Biochemist: The target is a Schlafen AlbA-2 domain-containing protein from the Bacteroidota/Chlorobiota group.

Target sequence: MPFSFDLNSQGYLKKRESFDLEYKQNFQLGDNLLKYIKTMVGMANNRGGEIVFGIKDSLHIPLGMTNNKFISTDPKTIDAKIREYFEPSLKWEAKEIEFEGKTFGLISVREAQEKPVL

Starting antibody Fv, numbered sequentially along each chain: VH: QVQLVQSGAEVKKPGSSVKVSCKASGGSISNFGISWVRQAPGQGLEWMGGIYLSKDALNYAQKFQGRVTITADESTSTAYMELSSLRSEDTAVYYCAREDKVDKSIFLGVWGQGTTVTVSS VL: QSVLTQPPSVSEAPRQRVTISCSGSSSNIGSNGANWYQQLPGKAPKLLIYYNNFRASGVSDRFSGSKSGTSASLAISGLQSEDEADYYCAATDSSLGSIVFGGGTQLTVL

Predicted starting complex, target first:
Amino acid sequence: MPFSFDLNSQGYLKKRESFDLEYKQNFQLGDNLLKYIKTMVGMANNRGGEIVFGIKDSLHIPLGMTNNKFISTDPKTIDAKIREYFEPSLKWEAKEIEFEGKTFGLISVREAQEKPVL
Amino acid sequence: QVQLVQSGAEVKKPGSSVKVSCKASGGSISNFGISWVRQAPGQGLEWMGGIYLSKDALNYAQKFQGRVTITADESTSTAYMELSSLRSEDTAVYYCAREDKVDKSIFLGVWGQGTTVTVSS
Amino acid sequence: QSVLTQPPSVSEAPRQRVTISCSGSSSNIGSNGANWYQQLPGKAPKLLIYYNNFRASGVSDRFSGSKSGTSASLAISGLQSEDEADYYCAATDSSLGSIVFGGGTQLTVL
Repeated sequence: MPFSFDLNSQGYLKKRESFDLEYKQNFQLGDNLLKYIKTMVGMANNRGGEIVFGIKDSLHIPLGMTNNKFISTDPKTIDAKIREYFEPSLKWEAKEIEFEGKTFGLISVREAQEKPVL
Repeated sequence: QVQLVQSGAEVKKPGSSVKVSCKASGGSISNFGISWVRQAPGQGLEWMGGIYLSKDALNYAQKFQGRVTITADESTSTAYMELSSLRSEDTAVYYCAREDKVDKSIFLGVWGQGTTVTVSS
Repeated sequence: QSVLTQPPSVSEAPRQRVTISCSGSSSNIGSNGANWYQQLPGKAPKLLIYYNNFRASGVSDRFSGSKSGTSASLAISGLQSEDEADYYCAATDSSLGSIVFGGGTQLTVL
């Protein structure tokens, strides 16, 4: 089921992280980018999944991202990094979400047609 | 959470103007867009325009261009829609709504309760 | 008339499934996806589905949305009498620079 802002009475996300749904506060480059890419490959080798940026800590508070790195990073840069390490390439996309005056990043990964992606 | 509360019902004569207010609580009105949507009796929804103060964005539907003025006041957290040269066809419920967005796709996440405007001939 | 085309009415028996179609163009649904609103009698509209298949907060998983090309569909399973309402599809239209709505569909649960 695709990610959505389903909130409890305190305004926290009801849906918990799982192997097909991961929450992060902010998008970062460098070693963190490689961790996201490993997560994306794991999702592609399973049933696909999503990484949501803008969600704080274990209470799953939708605070929004506090920097512009997700928005300012060209998806082609991420795709090039994926292609550098893995084949076949992933089917994925990045979306920006504005919700209640806050900005979130969404990476969606489709299930790979040819597995495993190595 | 953001809530939107609108001004009360209005009865107007043809040729006059109406100004409907929409007060936001639970967030700053400058940090999200506000759309205005109307619904004539027994009819569907019709987008009139919207404003997004912090982005300096102001857009009107072509049908209302020249008759509608949308403004907002950050200090009172209130948006306004003014419709001039009223006709009987302008009898409708007028809604404000908070704009949310996925990429360039705008959706209306929270709606005001509506303001009935009756234009009597 | 309406930029997006919906059937004027649909009906189905309780506990069954109904779909509501919405036909648009490449400048609206095709490029930007579709949103769905429920309007109960005498009430303001309420967001159900955004960007094709994202469910709004508090909306039952009996409601689902999909997109195919320039068309969108809302499905309601396990129909209940509380689902009797008007349903509107909507989209951002890049050509018009505006939000566009369908004409609405009146759902009756028989």

Structural biologist: All structures and outcomes here are computed predictions, not measurements.

Biochemist: What happens with isoleucine in place of both heavy-chain Asn31 and Tyr52, leucine in place of heavy-chain Asp100, and glycine in place of light-chain Ser57?

Structural biologist: Predicted affinity falls sharply, and no reliable pose emerges. Originally, Tyr52 hydrogen-bonds to target Glu98, while Asp100 and Ser57 bond to the backbone of target Glu100 and Leu7. None of the replacement side chains can do that, though the blame can't be apportioned.

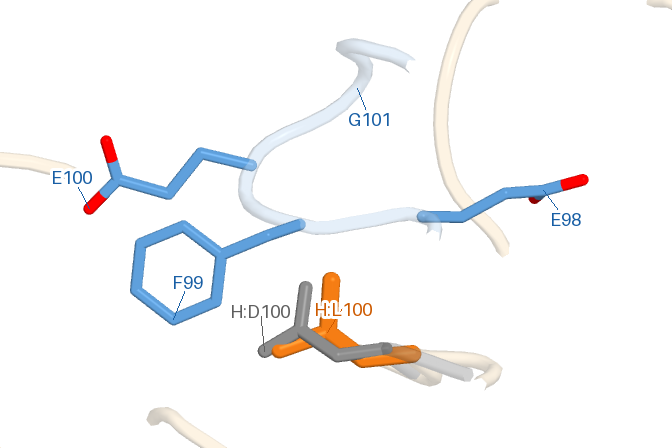
Leucine in place of heavy-chain Asp100, overlaid on the earlier pose near target Glu98 through Gly101, with the old side chain gray, the new orange and the target blue. Each close-up shows one of several predicted models, with close polar atoms joined by dashes; the text goes by what most predictions agree on, which may be fewer bonds.

Biochemist: And histidine in place of heavy-chain Arg98, with glutamate in place of light-chain Arg55?

Structural biologist: The modelled interaction gets much weaker, with no dependable placement. Arg98, at the base of CDR-H3, forms a salt bridge with target Glu100 that the shorter, mostly neutral histidine probably can't sustain. Arg55 bonds to target Ser4 through its backbone, so its side chain's role is less clear.

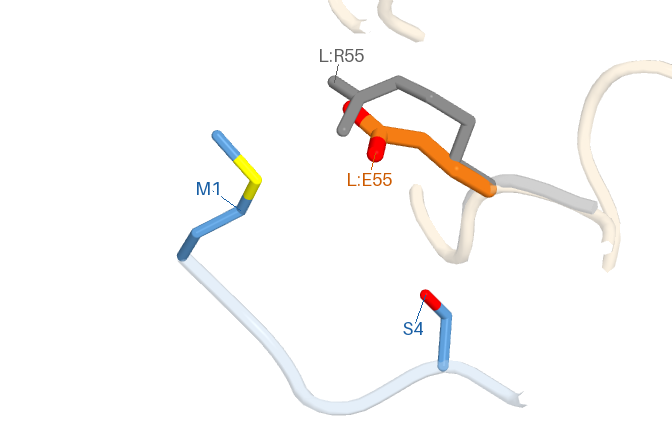
Glutamate in place of light-chain Arg55, overlaid on the earlier pose near target Met1 and Ser4.

Biochemist: What about methionine in place of heavy-chain Asp100 and glutamine in place of heavy-chain Asp103?

Structural biologist: That is expected to hurt badly, and the docking becomes uncertain. These CDR-H3 aspartates hydrogen-bond to the target backbone at Glu100 and Glu96, respectively. Longer side chains may not suit such close quarters.

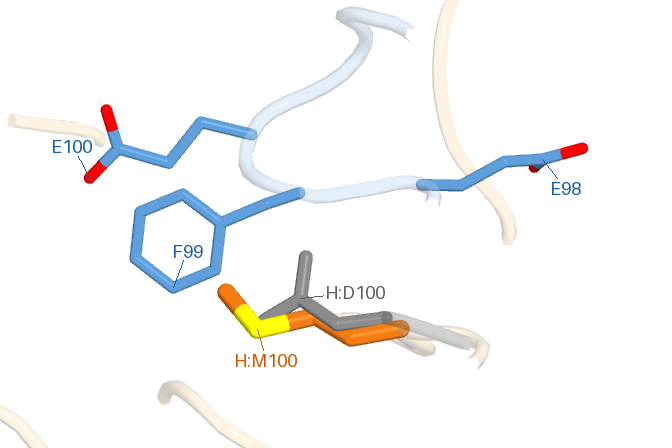
Methionine in place of heavy-chain Asp100, overlaid on the earlier pose near target Glu98, Phe99 and Glu100.

Biochemist: Suppose the heavy chain has glycine in place of Asn31 and lysine in place of Arg98.

Structural biologist: Predicted affinity decreases. Position 31 still grazes target Gly101, but lysine only brushes target Glu100, without arginine's salt bridge. Heavy-chain Lys101 also loses its bridge to target Glu98. Positive charge alone seems insufficient at 98; arginine's reach and broad tip may matter.

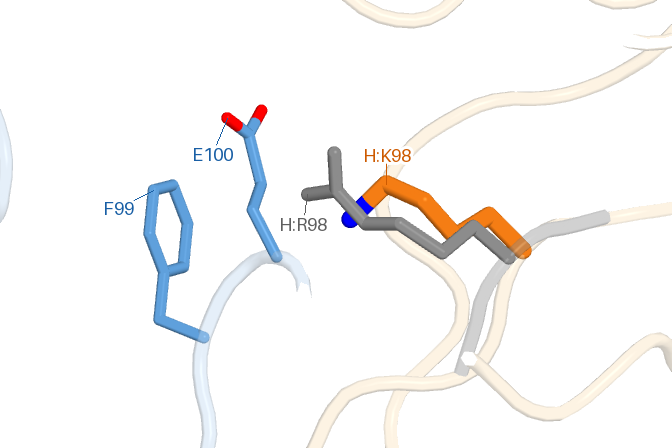
Lysine in place of heavy-chain Arg98, near target Phe99 and Glu100.

Biochemist: How about leucine in place of heavy-chain Arg98, and lysine in place of light-chain Arg55?

Structural biologist: The pair is predicted to impair binding severely, leaving no trustworthy pose. Lysine conserves the charge at 55, whereas leucine offers target Glu100 no ionic partner, making it the likelier cause.

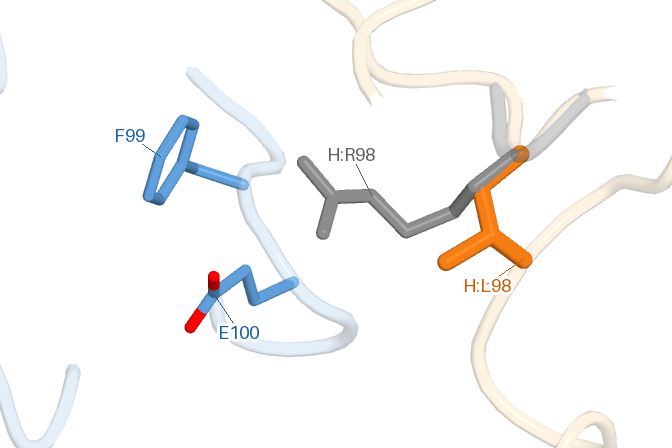
Leucine in place of heavy-chain Arg98, overlaid on the earlier pose near target Phe99 and Glu100.

Biochemist: What of glycine in place of heavy-chain Asp56 and asparagine in place of heavy-chain Asp103?

Structural biologist: Predicted affinity increases, and this becomes the current lead. Asparagine, about aspartate's size, still rests against target Lys95 and bonds to the backbone of target Glu96 through both main chain and side chain. Position 56 has no lasting contact either way. The contacts don't explain the gain, but shedding negative charge may suit this glutamate-rich surface.

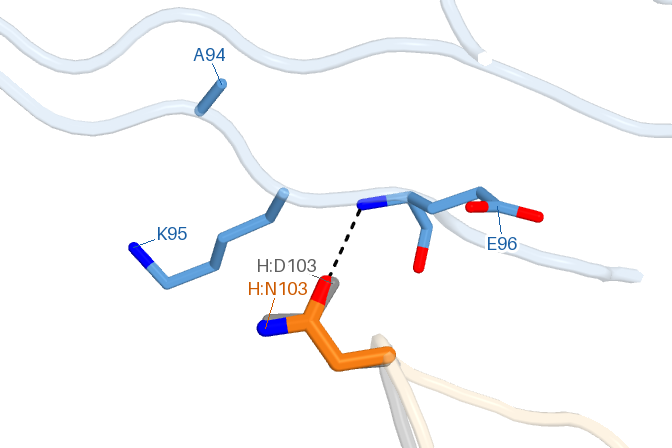
Asparagine in place of heavy-chain Asp103, near target Ala94, Lys95 and Glu96.

Biochemist: On that lead, what do histidine in place of light-chain Tyr50 and tryptophan in place of light-chain Asn53 do?

Structural biologist: They weaken the modelled interaction. Tryptophan lies against target Pro2, which asparagine only skimmed, but histidine gives up tyrosine's faint contact with target Ser4 and Phe5. Heavy-chain Phe32 also loses its packing with target Gly101, and light-chain Phe54 with target Leu106. The new contact apparently doesn't repay those losses.

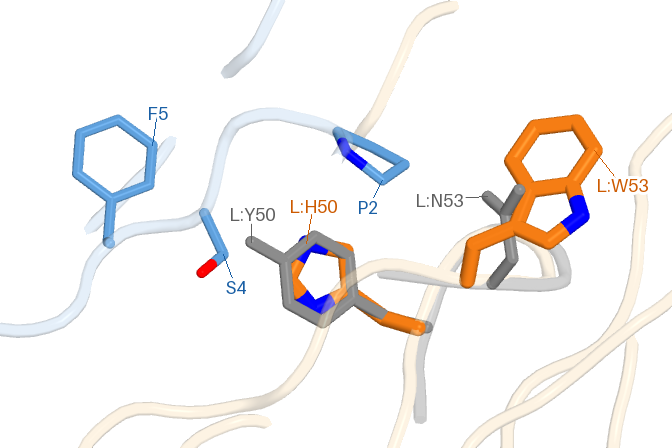
Tryptophan in place of light-chain Asn53 and histidine in place of light-chain Tyr50, near target Pro2, Ser4 and Phe5.

Biochemist: And aspartate in place of light-chain Asn53, with methionine in place of light-chain Phe54?

Structural biologist: These are predicted to improve binding, and both carry forward. Position 53 still just grazes target Pro2. Phenylalanine sat against target Pro2, Phe3 and Leu106; methionine lightly meets Phe3, Lys95, Ile97 and Leu106, while light-chain Arg55 leaves target Met1. A flexible side chain may fit this largely hydrophobic patch better, though the looser contacts offer no clear explanation.

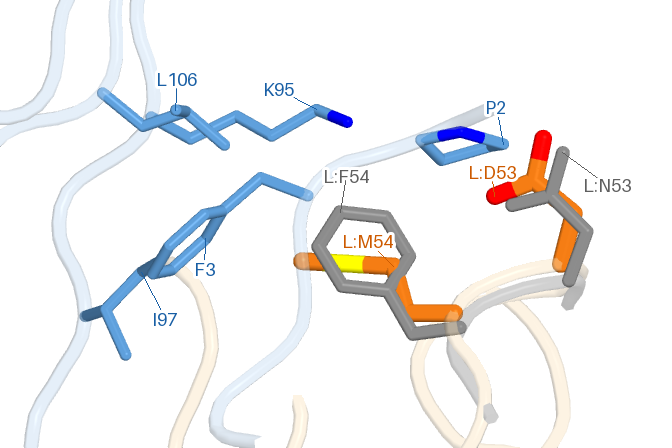
Methionine in place of light-chain Phe54 and aspartate in place of light-chain Asn53, near target Pro2, Phe3, Lys95, Ile97 and Leu106.

Biochemist: What about arginine in place of heavy-chain Lys101 and phenylalanine in place of light-chain Asp53?

Structural biologist: Predicted affinity is essentially unchanged, so the current lead stands. Arginine keeps lysine's backbone bond and salt bridge with target Glu98 and adds a bridge to target Glu96. Phenylalanine settles against target Pro2, and heavy-chain Tyr52 and light-chain Tyr50 gain hydrogen bonds. Perhaps the cost of displacing water offsets these additions.

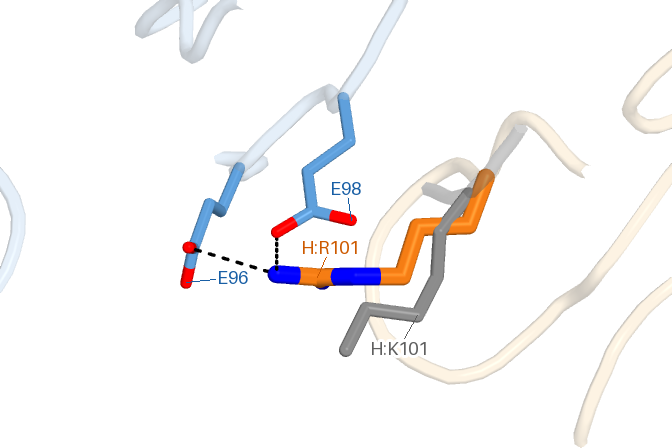
Arginine in place of heavy-chain Lys101, near target Glu96 and Glu98.

Biochemist: Take these heavy-chain changes together: tyrosine in place of Asn31, asparagine in place of Tyr52, proline in place of Leu53 and glutamine in place of Ser105.

Structural biologist: The modelled interaction gets stronger, making this variant the current lead. Position 31 still skims target Gly101, position 52 loses its slight contact with target Glu98, and 53 and 105 have no steady partners. Elsewhere, heavy-chain Phe32 now leans on target Glu100 and light-chain Tyr51 hydrogen-bonds to target Glu93, although heavy-chain Lys101 loses its salt bridge. The benefit may be indirect, through loop shape, and no single change can claim it.

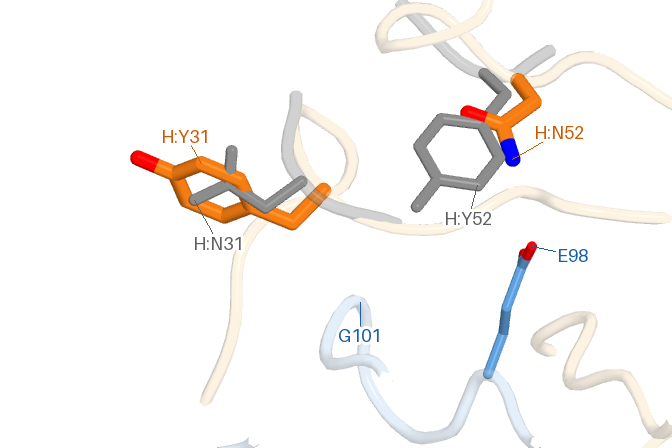
Tyrosine in place of heavy-chain Asn31 and asparagine in place of heavy-chain Tyr52, near target Glu98 and Gly101.

Biochemist: What follows from leucine in place of heavy-chain Arg98 with lysine in place of light-chain Ser57?

Structural biologist: Predicted affinity is far lower, and the pose is unresolved. Lysine might seem a good partner for target Asp6, which Ser57 touches, but leucine again removes the charge that pairs with target Glu100.

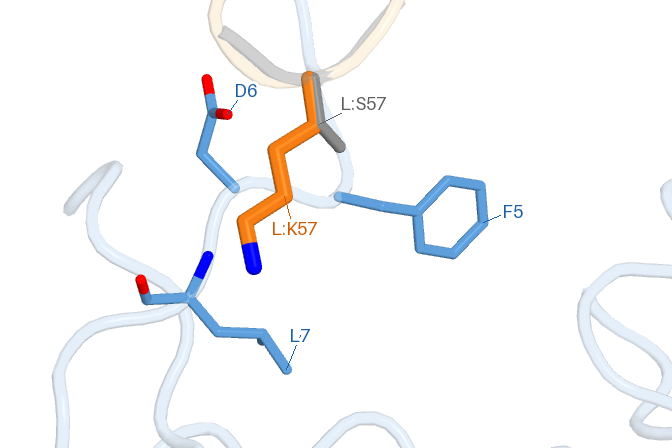
Lysine in place of light-chain Ser57, overlaid on the earlier pose near target Phe5, Asp6 and Leu7.

Biochemist: Consider tyrosine in place of Asp100, asparagine in place of Lys101 and histidine in place of Val102 in the heavy chain, plus tyrosine in place of light-chain Ser57.

Structural biologist: They are expected to hurt greatly, and no convincing complex forms. In the lead, Asp100 lies against target Phe99, Lys101 pairs backbones with target Glu98, and Val102 nestles against target Lys95 and Ile97. Bulky rings could disrupt that fit along the strand, or crowd target Asp6 at position 57.

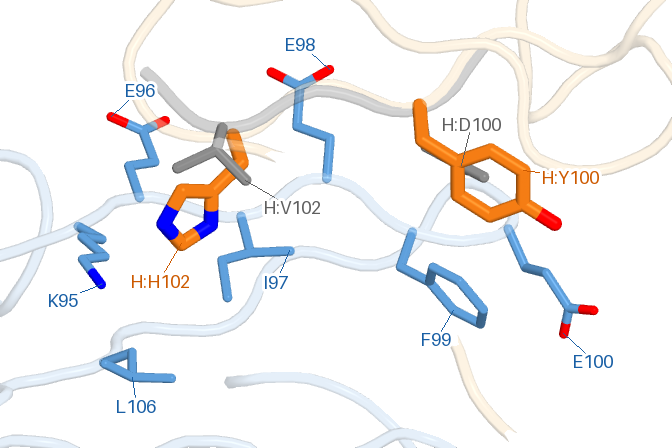
Histidine in place of heavy-chain Val102 and tyrosine in place of heavy-chain Asp100, overlaid on the earlier pose near target Lys95 through Glu100 and Leu106.

Biochemist: And proline in place of heavy-chain Phe32, with serine in place of heavy-chain Asn103?

Structural biologist: Predicted affinity drops steeply. Proline loses the ring's contact with target Glu100, and serine keeps only the main-chain bond to target Glu96, probably being too short for the other. Heavy-chain Val2 also leaves Glu100, and light-chain Tyr51 releases target Glu93. New light-chain contacts with target Pro2, Ser4 and Asp6 don't compensate.

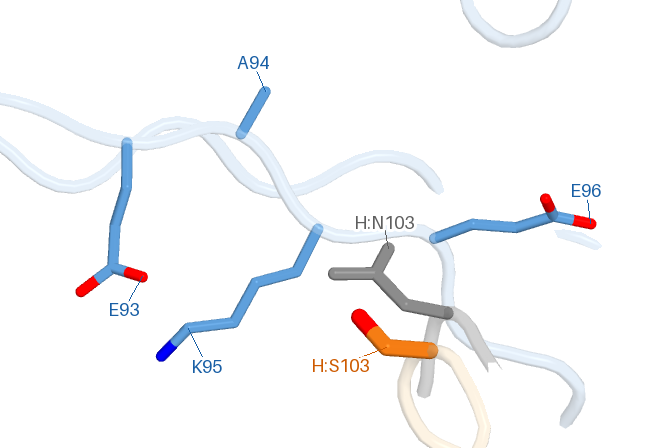
Serine in place of heavy-chain Asn103, near target Glu93 through Glu96.

Biochemist: What about glycine in place of heavy-chain Asp100, alongside light-chain valine in place of Tyr50, asparagine in place of Asp53 and arginine in place of Ser57?

Structural biologist: The modelled interaction becomes far weaker, so the lead stays. Arginine gains a salt bridge with target Asp6, and position 53 remains marginal. But valine loses a faint contact with target Phe5, glycine forfeits aspartate's hold on target Phe99 and Glu100, and heavy-chain Val2 and Phe32 both leave Glu100. That anchor probably outweighs the new bridge.

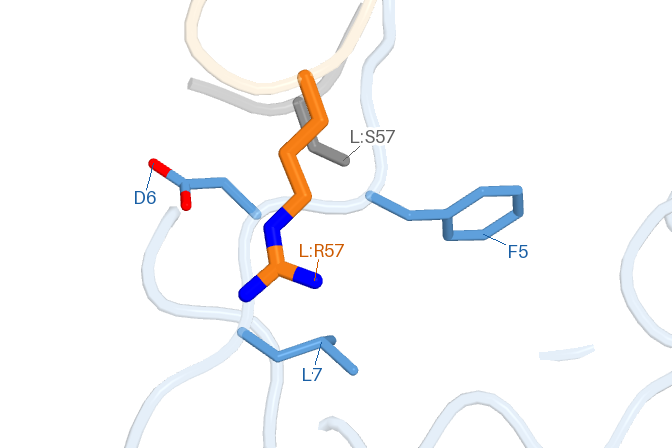
Arginine in place of light-chain Ser57, near target Phe5, Asp6 and Leu7.

Biochemist: Which design comes out best overall?

Structural biologist: The one with heavy-chain Tyr31, Asn52, Pro53, Gly56, Asn103 and Gln105, and light-chain Asp53 and Met54. Its predicted affinity is far higher than the start's, and its interface is modelled with confidence.

Final sequence: VH: QVQLVQSGAEVKKPGSSVKVSCKASGGSISYFGISWVRQAPGQGLEWMGGINPSKGALNYAQKFQGRVTITADESTSTAYMELSSLRSEDTAVYYCAREDKVNKQIFLGVWGQGTTVTVSS VL: QSVLTQPPSVSEAPRQRVTISCSGSSSNIGSNGANWYQQLPGKAPKLLIYYNDMRASGVSDRFSGSKSGTSASLAISGLQSEDEADYYCAATDSSLGSIVFGGGTQLTVL

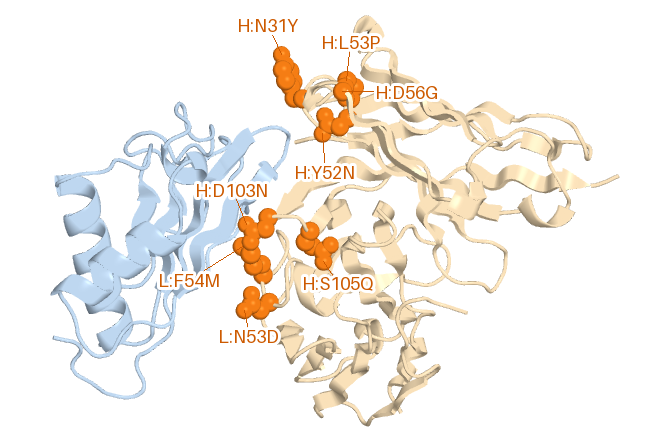
The whole final complex, with the target pale blue, the antibody pale orange and side chains that differ from the start as orange spheres.

Biochemist: So what does this target want from a binder?

Structural biologist: The predictions favor a CDR-H3 running along the target's Lys95 to Phe99 strand, pairing backbones through heavy-chain 101 and 103. On the heavy chain, they favor arginine at 98 for target Glu100, flanked by Val2 and Phe32; aspartate at 100 for that glutamate's backbone; lysine or arginine at 101; compact valine at 102; and asparagine at 103. Heavy-chain Lys55 complements target Glu98. On the light chain, Tyr51 meets target Glu93 and Lys95, while small Ser57 and Gly58 sit beside target Asp6.

Avoid replacing heavy-chain Arg98 or Asp100, or light-chain Ser57: every variant that does so is predicted to bind more weakly, though always with other changes present. Extra salt bridges or aromatic contacts at the edges are not enough in these models to secure a gain.